# Redesigning a minibinder for a Pseudomonas phosphodiesterase

The target is a class I c-di-GMP-specific phosphodiesterase from Pseudomonas syringae, possibly just one domain of it.

Target sequence: MLATHKLPPPTFTINEIVSAIKRDEFMAFYQPQIDLHSYELSGIELLARWQHPCHGLLAPPQIFPSIVNAGLFNELSHSLIRQALSTQNNLLGQGLDFPLSINLEPSQISDSSFINTMIEQIDQGALSRRPLIIDH

Starting binder, our first baseline: MVKRIRIENATAEEISDDTSEVLAIMILEAEDGKEIREPVIVSIPTSEVPEDEEARSRYLTERVAAAFSQIGPGVPVEYRPIFPDEER

The two are predicted to dock like this:
Amino acid sequence: MLATHKLPPPTFTINEIVSAIKRDEFMAFYQPQIDLHSYELSGIELLARWQHPCHGLLAPPQIFPSIVNAGLFNELSHSLIRQALSTQNNLLGQGLDFPLSINLEPSQISDSSFINTMIEQIDQGALSRRPLIIDH
Amino acid sequence: MVKRIRIENATAEEISDDTSEVLAIMILEAEDGKEIREPVIVSIPTSEVPEDEEARSRYLTERVAAAFSQIGPGVPVEYRPIFPDEER
């Protein structure tokens, strides 16, 4: 039996990543979070997936090495935040209000320019009283 | 207002020996006929994934529906598993 863990992740160029972000090929998928103490839904976590036109649906281990090499985590995060806010606002308009959480890299959290831009994006785009939660 | 939530296309992918991810589409039907369609993921133990294809489809759909049952007060979550012999 071949161990698929031995295969290197795909490598994508900076131009491919930039084009994919512009085309909204990086999609938000939503995972429910259950509070293990109360057993109640505590929020919804955003997970990134790349709907690649040739490779199909790619998960973070297949994506993030190329994003790191390209230095494009901030751009990816802005695209995913835009998608998450749009979803949250659409659901709020239908009477569903719940917290969304996103994952940021430690380097993004320590980058004050990125954080300020992200806060501005959320302030301008969010209609919900429930804040967008940062996981890392 | 969302009147109904549907779960479609639930499939499982093993991500470790112990954990599988169920991928599905959550469809929120509004009273005005609008649909909001969102891809969703629910983690379950790999041992819970049935071997039988029909039982698998039903079980995975039910687990996604249960995981999202609290998203909106009073909103019913309905599902229809897709089987290989059913209309595509």
């Amino acid at each position: 039996m071949l161990a698929t863990h031995k295969l290197p992740p795909p490598t994508f160029t900076i131009n491919e990543i930039v084009s994919a972000i512009k085309r909204d090929e990086f999609m938000a998928f939503y995972q429910p979070q259950i509070d293990l103490h109360s057993y109640e839904l505590s929020g919804i976590e955003l997970l990134a997936r790349w709907q690649h036109p040739c490779h199909g649906l790619l998960a973070p281990p297949q994506i993030f090495p190329s994003i790191v090499n390209a230095g494009l985590f901030n751009e990816l995060s802005h695209s995913l935040i835009r998608q998450a806010l749009s979803t949250q606002n659409n659901l709020l308009g239908q009477g569903l209000d719940f917290p969304l959480s996103i994952n940021l890299e430690p380097s993004q959290i320590s980058d004050s320019s990125f954080i300020n831009t992200m806060i501005e994006q959320i302030d301008q785009g969010a209609l919900s009283r429930r804040p967008l939660i940062i996981d890392h | 207002m969302v009147k109904r939530i549907r779960i479609e296309n639930a499939t499982a992918e093993e991500i470790s020996d112990d954990t599988s991810e169920v991928l599905a589409i959550m469809i929120l039907e509004a009273e005005d006929g609008k649909e909001i369609r969102e891809p969703v993921i629910v983690s379950i133990p790999t041992s819970e994934v049935p071997e039988d294809e029909e039982a698998r489809s039903r079980y995975l759909t039910e687990r996604v529906a249960a995981a999202f049952s609290q998203i909106g007060p009073g909103v019913p979550v309905e599902y229809r598993p897709i089987f290989p012999d059913e209309e595509r």

Every structure and binding outcome here is a computed estimate, and none has been measured.

## The binder's helix and fourth strand

Q: We replace S to D at position 43 and I to M at position 71. Binder S43 hydrogen-bonds to target Q31, while I71, in the helix, rests on target F98. Does this design bind less well than the baseline?

A: No, it is predicted to bind better, and becomes the baseline. D43 keeps the hydrogen bond, and M71 reaches target L41, L96 and F98. Flexible methionine may fill this hydrophobic patch better, though either replacement could contribute.

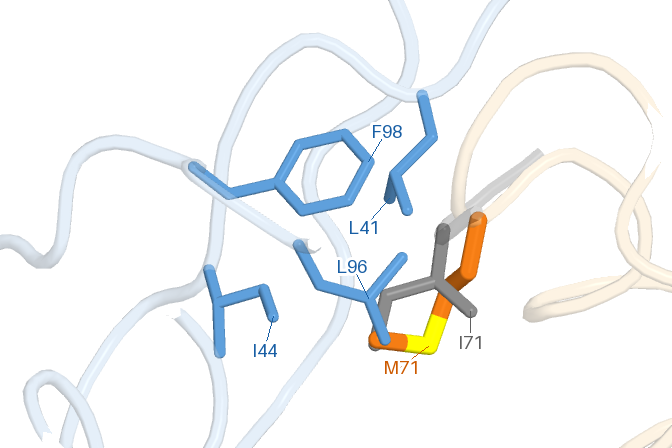
I to M at position 71, with the old side chain gray, the new one orange, and target L41, I44, L96 and F98 blue. Here and below, any dashes link polar atoms that lie close in one sampled model; the text follows the consensus of the predictions, so the two can differ.

Q: Binder V2 lies against target Q94 and L96, while A67 grazes target P32, I34 and L41. Would V to R at position 2 and A to V at position 67 tighten or loosen the grip?

A: Loosen it, the prediction says. V67 meets target P32, but R2 finds no stable partner and the binder shifts. Lost loop packing or extra bulk in the helix could be responsible.

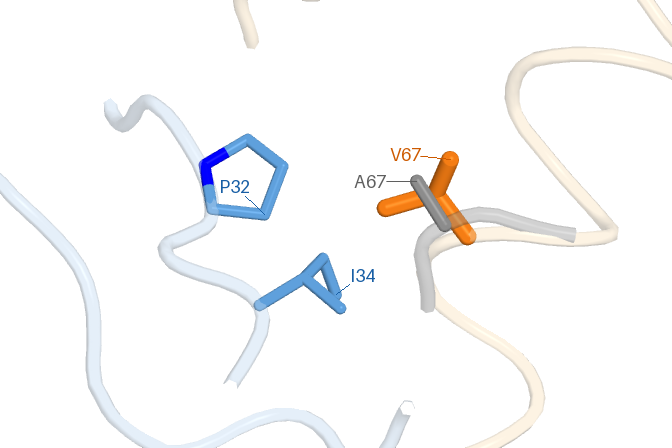
A to V at position 67, with target P32 and I34.

Q: Binder I41 packs against target F29 and L47, and F68 against target P32. What do I to A at position 41 and F to I at position 68 do to binding strength?

A: Predicted strength falls sharply. A41 keeps the backbone hydrogen bond to target Y30 but loses the packing, and I68 hardly reaches P32. Both smaller side chains probably leave gaps.

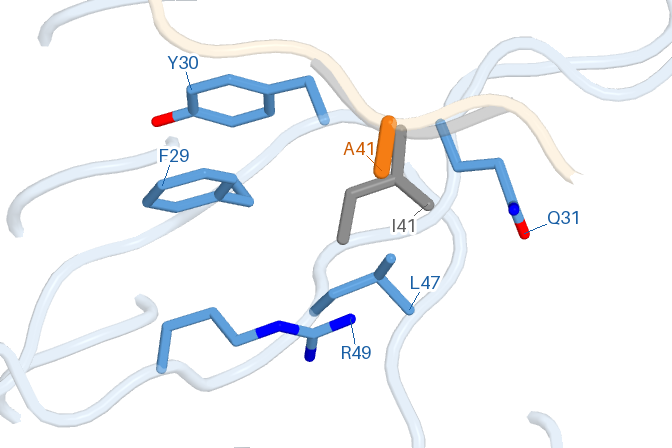
I to A at position 41, with target F29, Y30, Q31, L47 and R49.

Q: Binder I41 covers target F29 and L47, and M71 covers target L41, L96 and F98. Do I to V at position 41 and M to R at position 71 reduce affinity?

A: Yes, computed affinity drops steeply. V41 touches target Q31 instead, R71 only brushes target E40, and the binder shifts. Valine seems too short, and charged arginine ill-suited to a greasy patch.

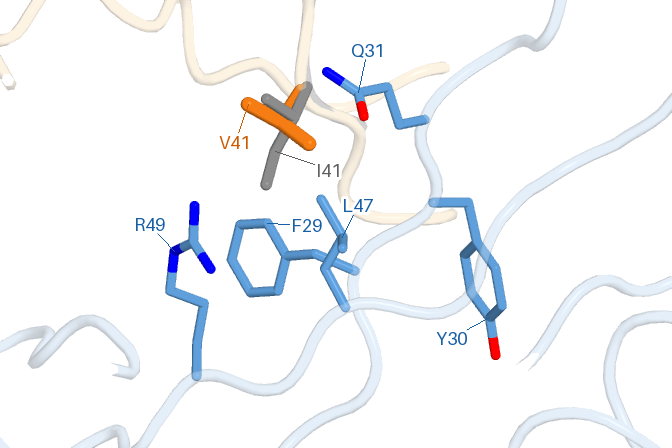
I to V at position 41, with target F29, Y30, Q31, L47 and R49.

Q: Binder E38 lies against target Y30 and T87, hydrogen-bonding to the latter, and F68 sits on target P32. Do E to K at position 38 and F to Y at position 68 cost us anything?

A: Yes, a great deal of predicted binding. Yet K38 keeps those contacts, and Y68 adds a hydrogen bond to Y30's backbone. The contacts don't explain the loss, though burying a positive charge or a hydroxyl may be costly.

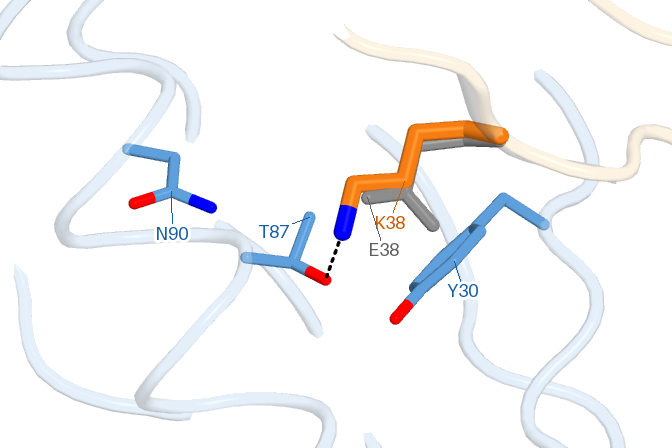
E to K at position 38, with target Y30, T87 and N90.

Q: Binder I36 rests on target N90 and L91, and I41 on target F29 and L47. If the baseline acquires I to L at position 36 and I to W at position 41, which way does binding move?

A: Far downward in the prediction, with no reliable bound arrangement emerging. Tryptophan may be too large for the site, but there are no dependable contacts to check.

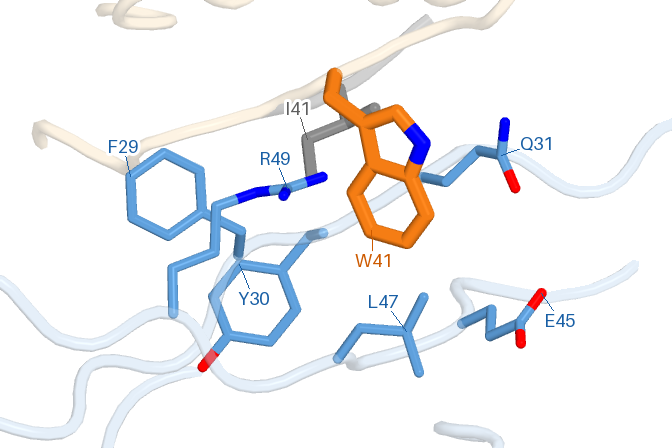
I to W at position 41, with target F29, Y30, Q31, E45, L47 and R49.

Q: The backbone of binder M1 hydrogen-bonds to target Q94, and I41 contacts target F29 and L47. With M to H at position 1 and I to N at position 41, does the design bind less well?

A: Yes, much less well, as modelled. H1 only skims Q94, and N41 trades F29 and L47 for target Q31. A polar amide is probably a poor cover for those hydrophobic side chains.

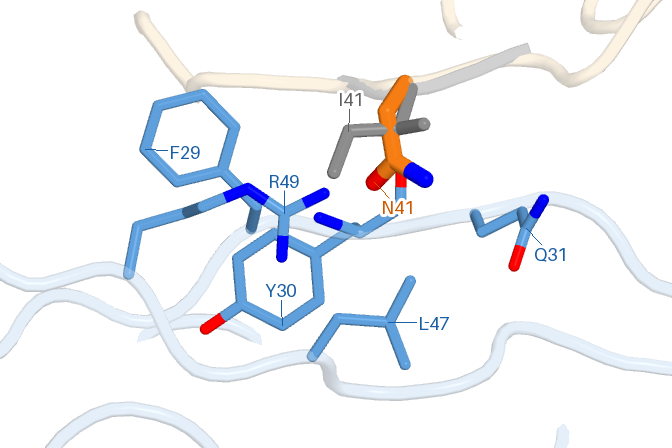
I to N at position 41, with target F29, Y30, Q31, L47 and R49.

Q: Binder I36 touches target N90 and L91, while M71 spans target L41, L96 and F98. Would I to L at position 36 and M to I at position 71 tighten or loosen the grip?

A: We expect a looser grip. L36 keeps the same partners, but I71 reaches only F98. This suggests that methionine's reach matters, although leucine may share the blame.

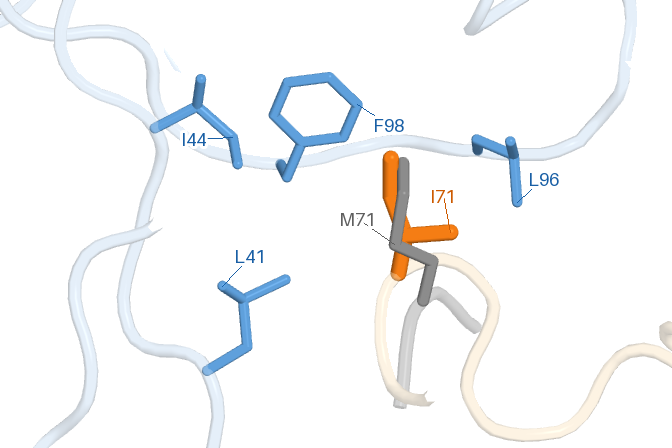
M to I at position 71, with target L41, I44, L96 and F98.

## Neighboring strands and the interface edges

Q: Binder E13 has no lasting target contact, and L23 leans on target F29 and L57. How do E to R at position 13 and L to T at position 23 affect binding strength?

A: Predicted strength increases, and both replacements enter the baseline. T23 stays on F29, while R13 hydrogen-bonds to the backbone of L57. That bond may outweigh the like charge of nearby target R49, though neither replacement is tested alone.

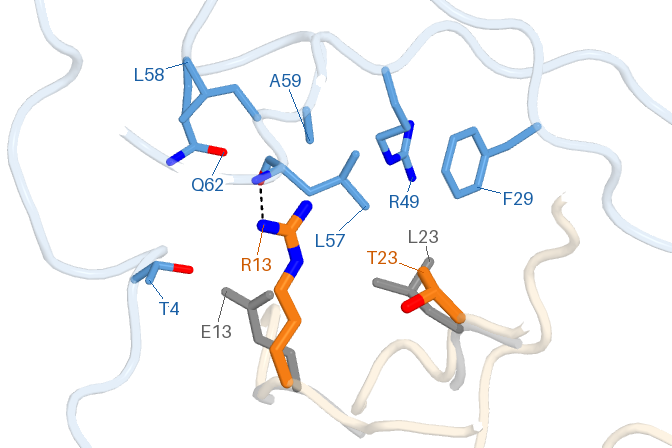
E to R at position 13 and L to T at position 23, with target residues including F29, R49 and L57.

Q: Binder I36 now contacts target N90, L91 and Q94, and Q70 contacts target E40. Do I to V at position 36 and Q to A at position 70 reduce affinity?

A: Yes, modelled affinity decreases. V36 loses L91, and A70 leaves E40, merely grazing target L41 and F98. Valine may be too short to hold this stretch of target helix.

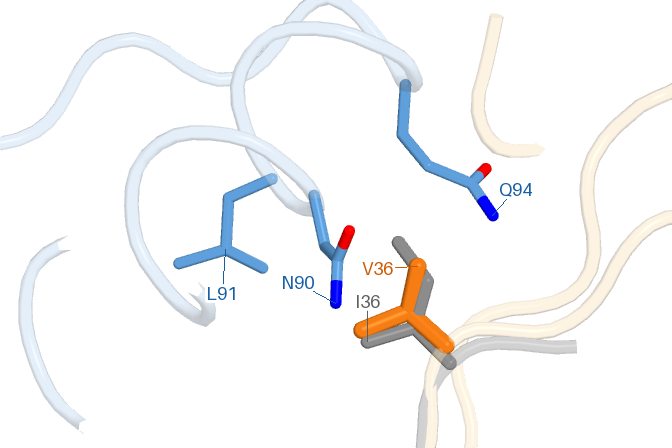
I to V at position 36, with target N90, L91 and Q94.

Q: Binder E38 sits against target Y30 and hydrogen-bonds to target T87, while D43 hydrogen-bonds to target Q31. Is there a cost to E to A at position 38 and D to S at position 43?

A: Yes, predicted binding weakens. A38 retains only Y30, and S43 scarcely meets Q31. Both hydrogen bonds disappear, along with the packing against T87, and any of these losses could matter.

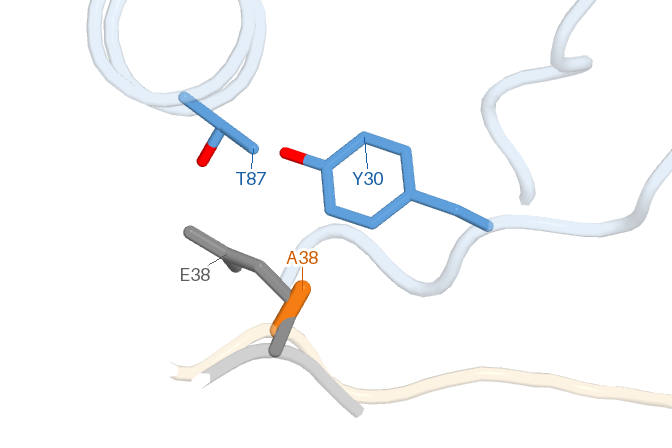
E to A at position 38, with target Y30 and T87.

Q: Binder R13 bonds to the backbone of target L57, and I41 nestles among target F29, Q31, L47 and R49. Where would R to Y at position 13 and I to T at position 41 send binding?

A: Steeply downward, by the computed estimate. Y13 gives up the bond and touches target L2, while T41 packs only against F29. Threonine is branched like isoleucine but probably too small and polar.

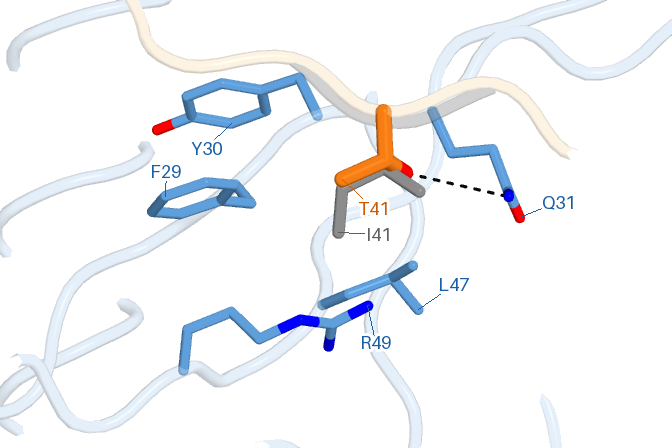
R to Y's companion replacement, I to T at position 41, with target F29, Y30, Q31, L47 and R49.

Q: Binder I41 contacts target F29, Q31, L47 and R49, whereas V75, in a loop, has no regular partner. With I to V at position 41 and V to F at position 75, does the design bind less well?

A: Yes, it is predicted to bind far less well. V41 keeps only its backbone bond to target Y30. F75 reaches target L96, but binder M71 loses that contact. Valine again looks too short.

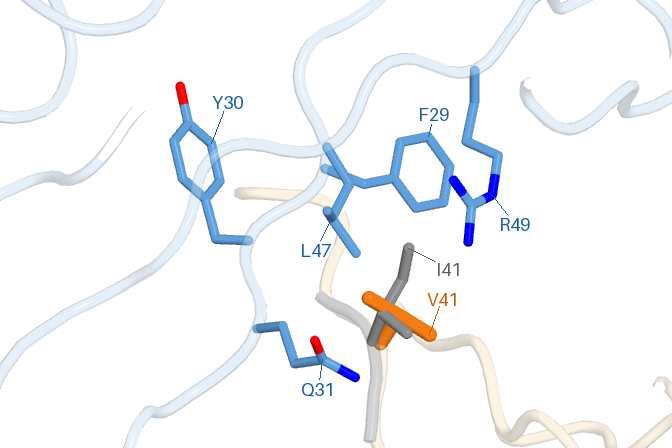
I to V at position 41, with target F29, Y30, Q31, L47 and R49.

Q: Binder V2 now just brushes target Q94 and L96, as V40 does target F29 and Y30. Would V to L at position 2 and V to A at position 40 tighten or loosen the grip?

A: Loosen it considerably, in the model. Both new residues remain marginal contacts, and binder M71 loses L96. That hardly explains so large a drop; perhaps V40 supports the binder's own fold.

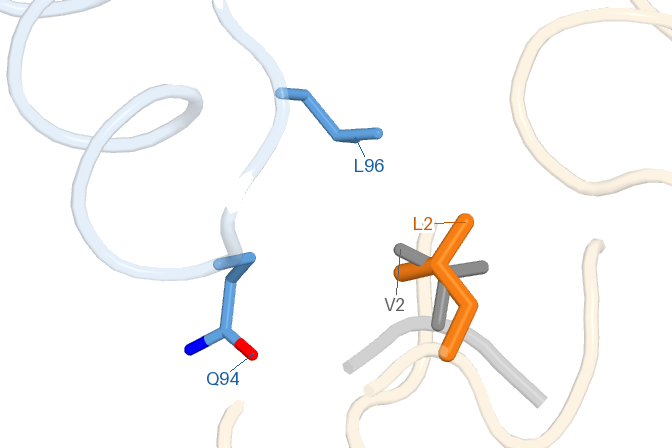
V to L at position 2, with target Q94 and L96.

## Along the paired strands

Q: Binder S16 grazes target H5, and E38 lies on target Y30 and T87, with a hydrogen bond to T87. What is the impact of S to D at position 16 and E to M at position 38?

A: Computed binding strength rises, and this design becomes the baseline. D16 makes no steady contact. M38 gives up the hydrogen bond but adds target L91 to its packing, so a long, uncharged side chain is the likelier source of the gain.

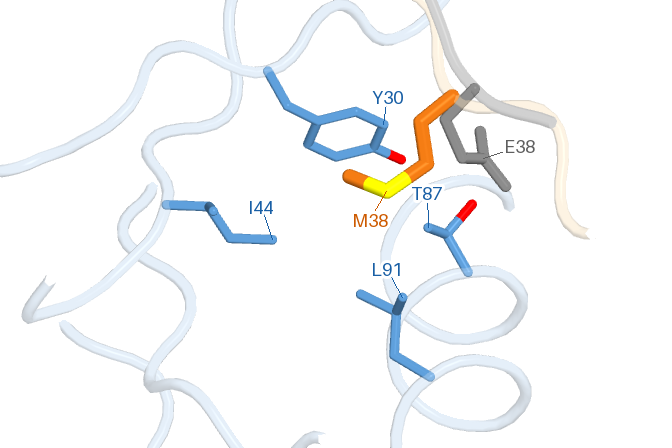
E to M at position 38, with target Y30, I44, T87 and L91.

Q: Binder I41 meets target F29, L47 and R49. Binder Q70 touches target E40 and L41, bonding to the latter's backbone. Do I to L at position 41 and Q to A at position 70 reduce affinity?

A: No, predicted affinity is about steady, and the baseline stays. Binder L41 packs against target Q31 and L47, and A70 against target L41 and F98. Leucine probably preserves enough of isoleucine's size and greasiness.

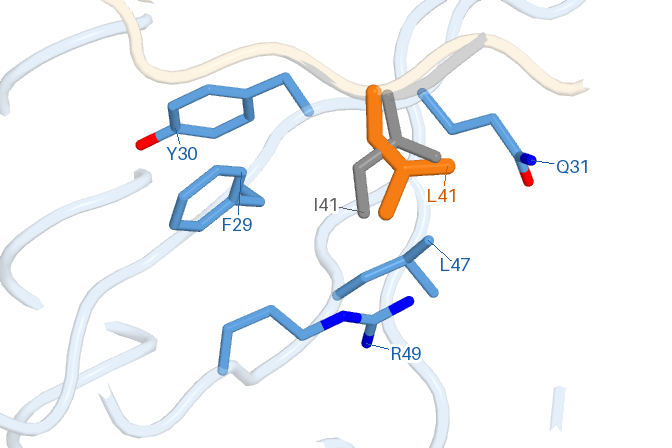
I to L at position 41, with target F29, Y30, Q31, L47 and R49.

Q: Binder I36 lies on target N90 and L91, and I41 on target F29, L47 and R49. Do I to K at position 36 and I to Y at position 41 cost us anything?

A: Yes, the predicted loss is large. K36 leaves L91. Y41 packs widely and hydrogen-bonds to target Q31, but binder D43 loses its own bond there. The ring may crowd the site, and lysine may suit L91 poorly.

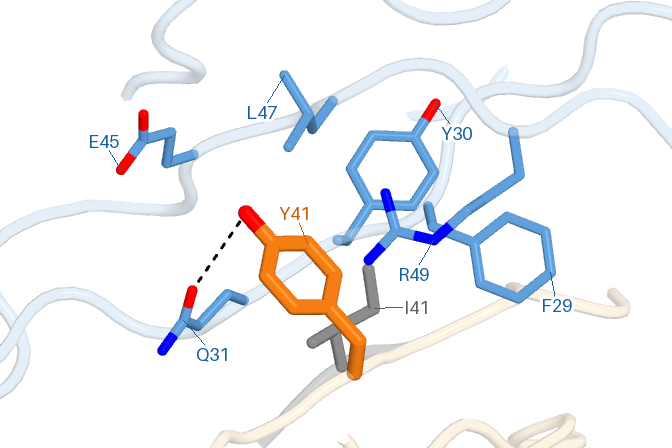
I to Y at position 41, with target F29, Y30, Q31, E45, L47 and R49.

Q: From those same contacts, suppose the baseline acquires I to S at position 36 and I to L at position 41. Which way does binding move?

A: Downward, the model suggests. Binder L41 still covers target F29 and L47, while S36 swaps its packing for a hydrogen bond to target Q94. Since leucine was tolerated earlier, serine is the likelier cause.

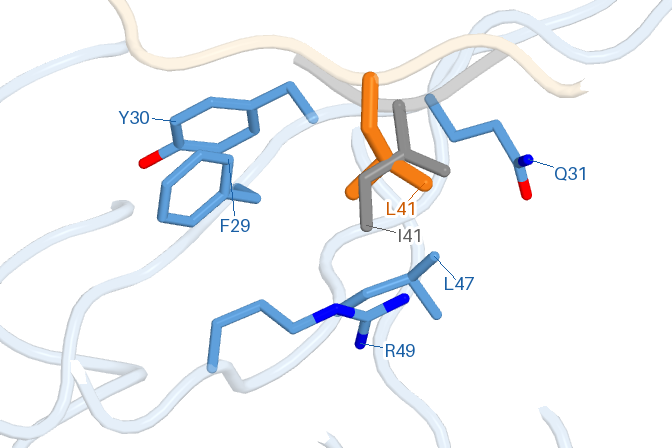
I to L at position 41, with target F29, Y30, Q31, L47 and R49.

Q: Binder V2 skims target Q94 and L96, and M38 packs against target Y30, T87 and L91. With V to I at position 2 and M to D at position 38, does the design bind less well?

A: Yes, predicted binding is much weaker. I2 settles against Q94, but D38 keeps only a hydrogen bond to T87. A short, charged side chain probably leaves this largely hydrophobic surface poorly covered.

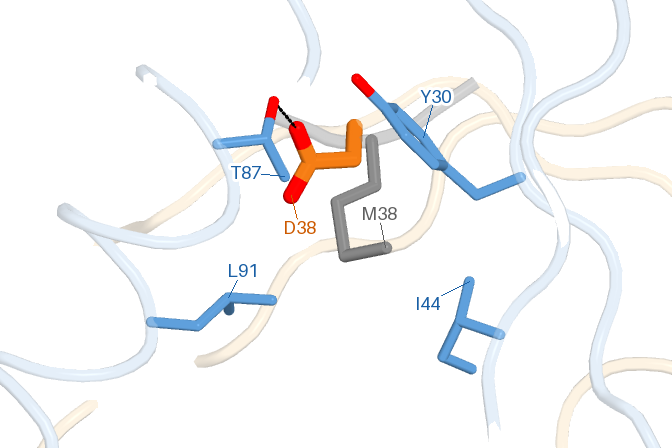
M to D at position 38, with target Y30, I44, T87 and L91.

## What this target wants

The best design carries R13, D16, T23, M38, D43 and M71, and is predicted to bind far better than the starting binder.

Final sequence: MVKRIRIENATAREIDDDTSEVTAIMILEAEDGKEIRMPVIVDIPTSEVPEDEEARSRYLTERVAAAFSQMGPGVPVEYRPIFPDEER

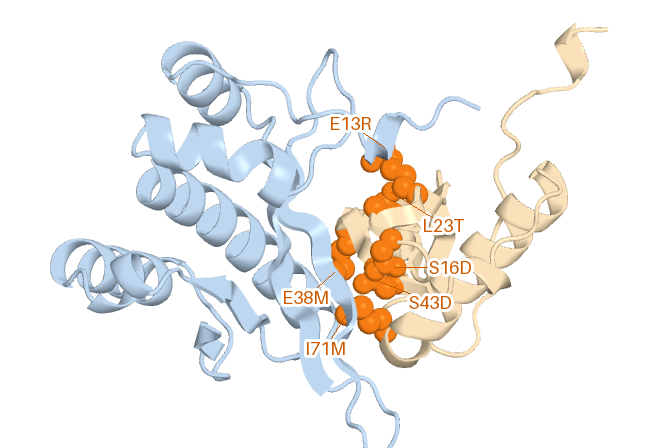
The final complex, with the target pale blue, the binder pale orange and the replaced side chains as orange spheres.

The predictions favor a binder strand paired with the backbone of target Y30 through positions 39 and 41, surrounded by well-fitted hydrophobic side chains. Position 41 does best with isoleucine, or possibly leucine, against target F29 and L47. Every design with a smaller, polar or aromatic residue there fares far worse.

They also favor isoleucine at 36 against target N90 and L91, methionine at 38 across target Y30, T87 and L91, and methionine at 71 against target L41, L96 and F98. Binder V40 and F68 look worth keeping. Polar contacts round out the interface: binder R13 to the backbone of target L57, binder E21 to target R49, and binder D43 to target Q31.

Replacements always came in pairs, so individual preferences remain inferences. Still, the predictions argue against shortening the hydrophobic anchors, swapping them for charges, or trading their packing for a hydrogen bond.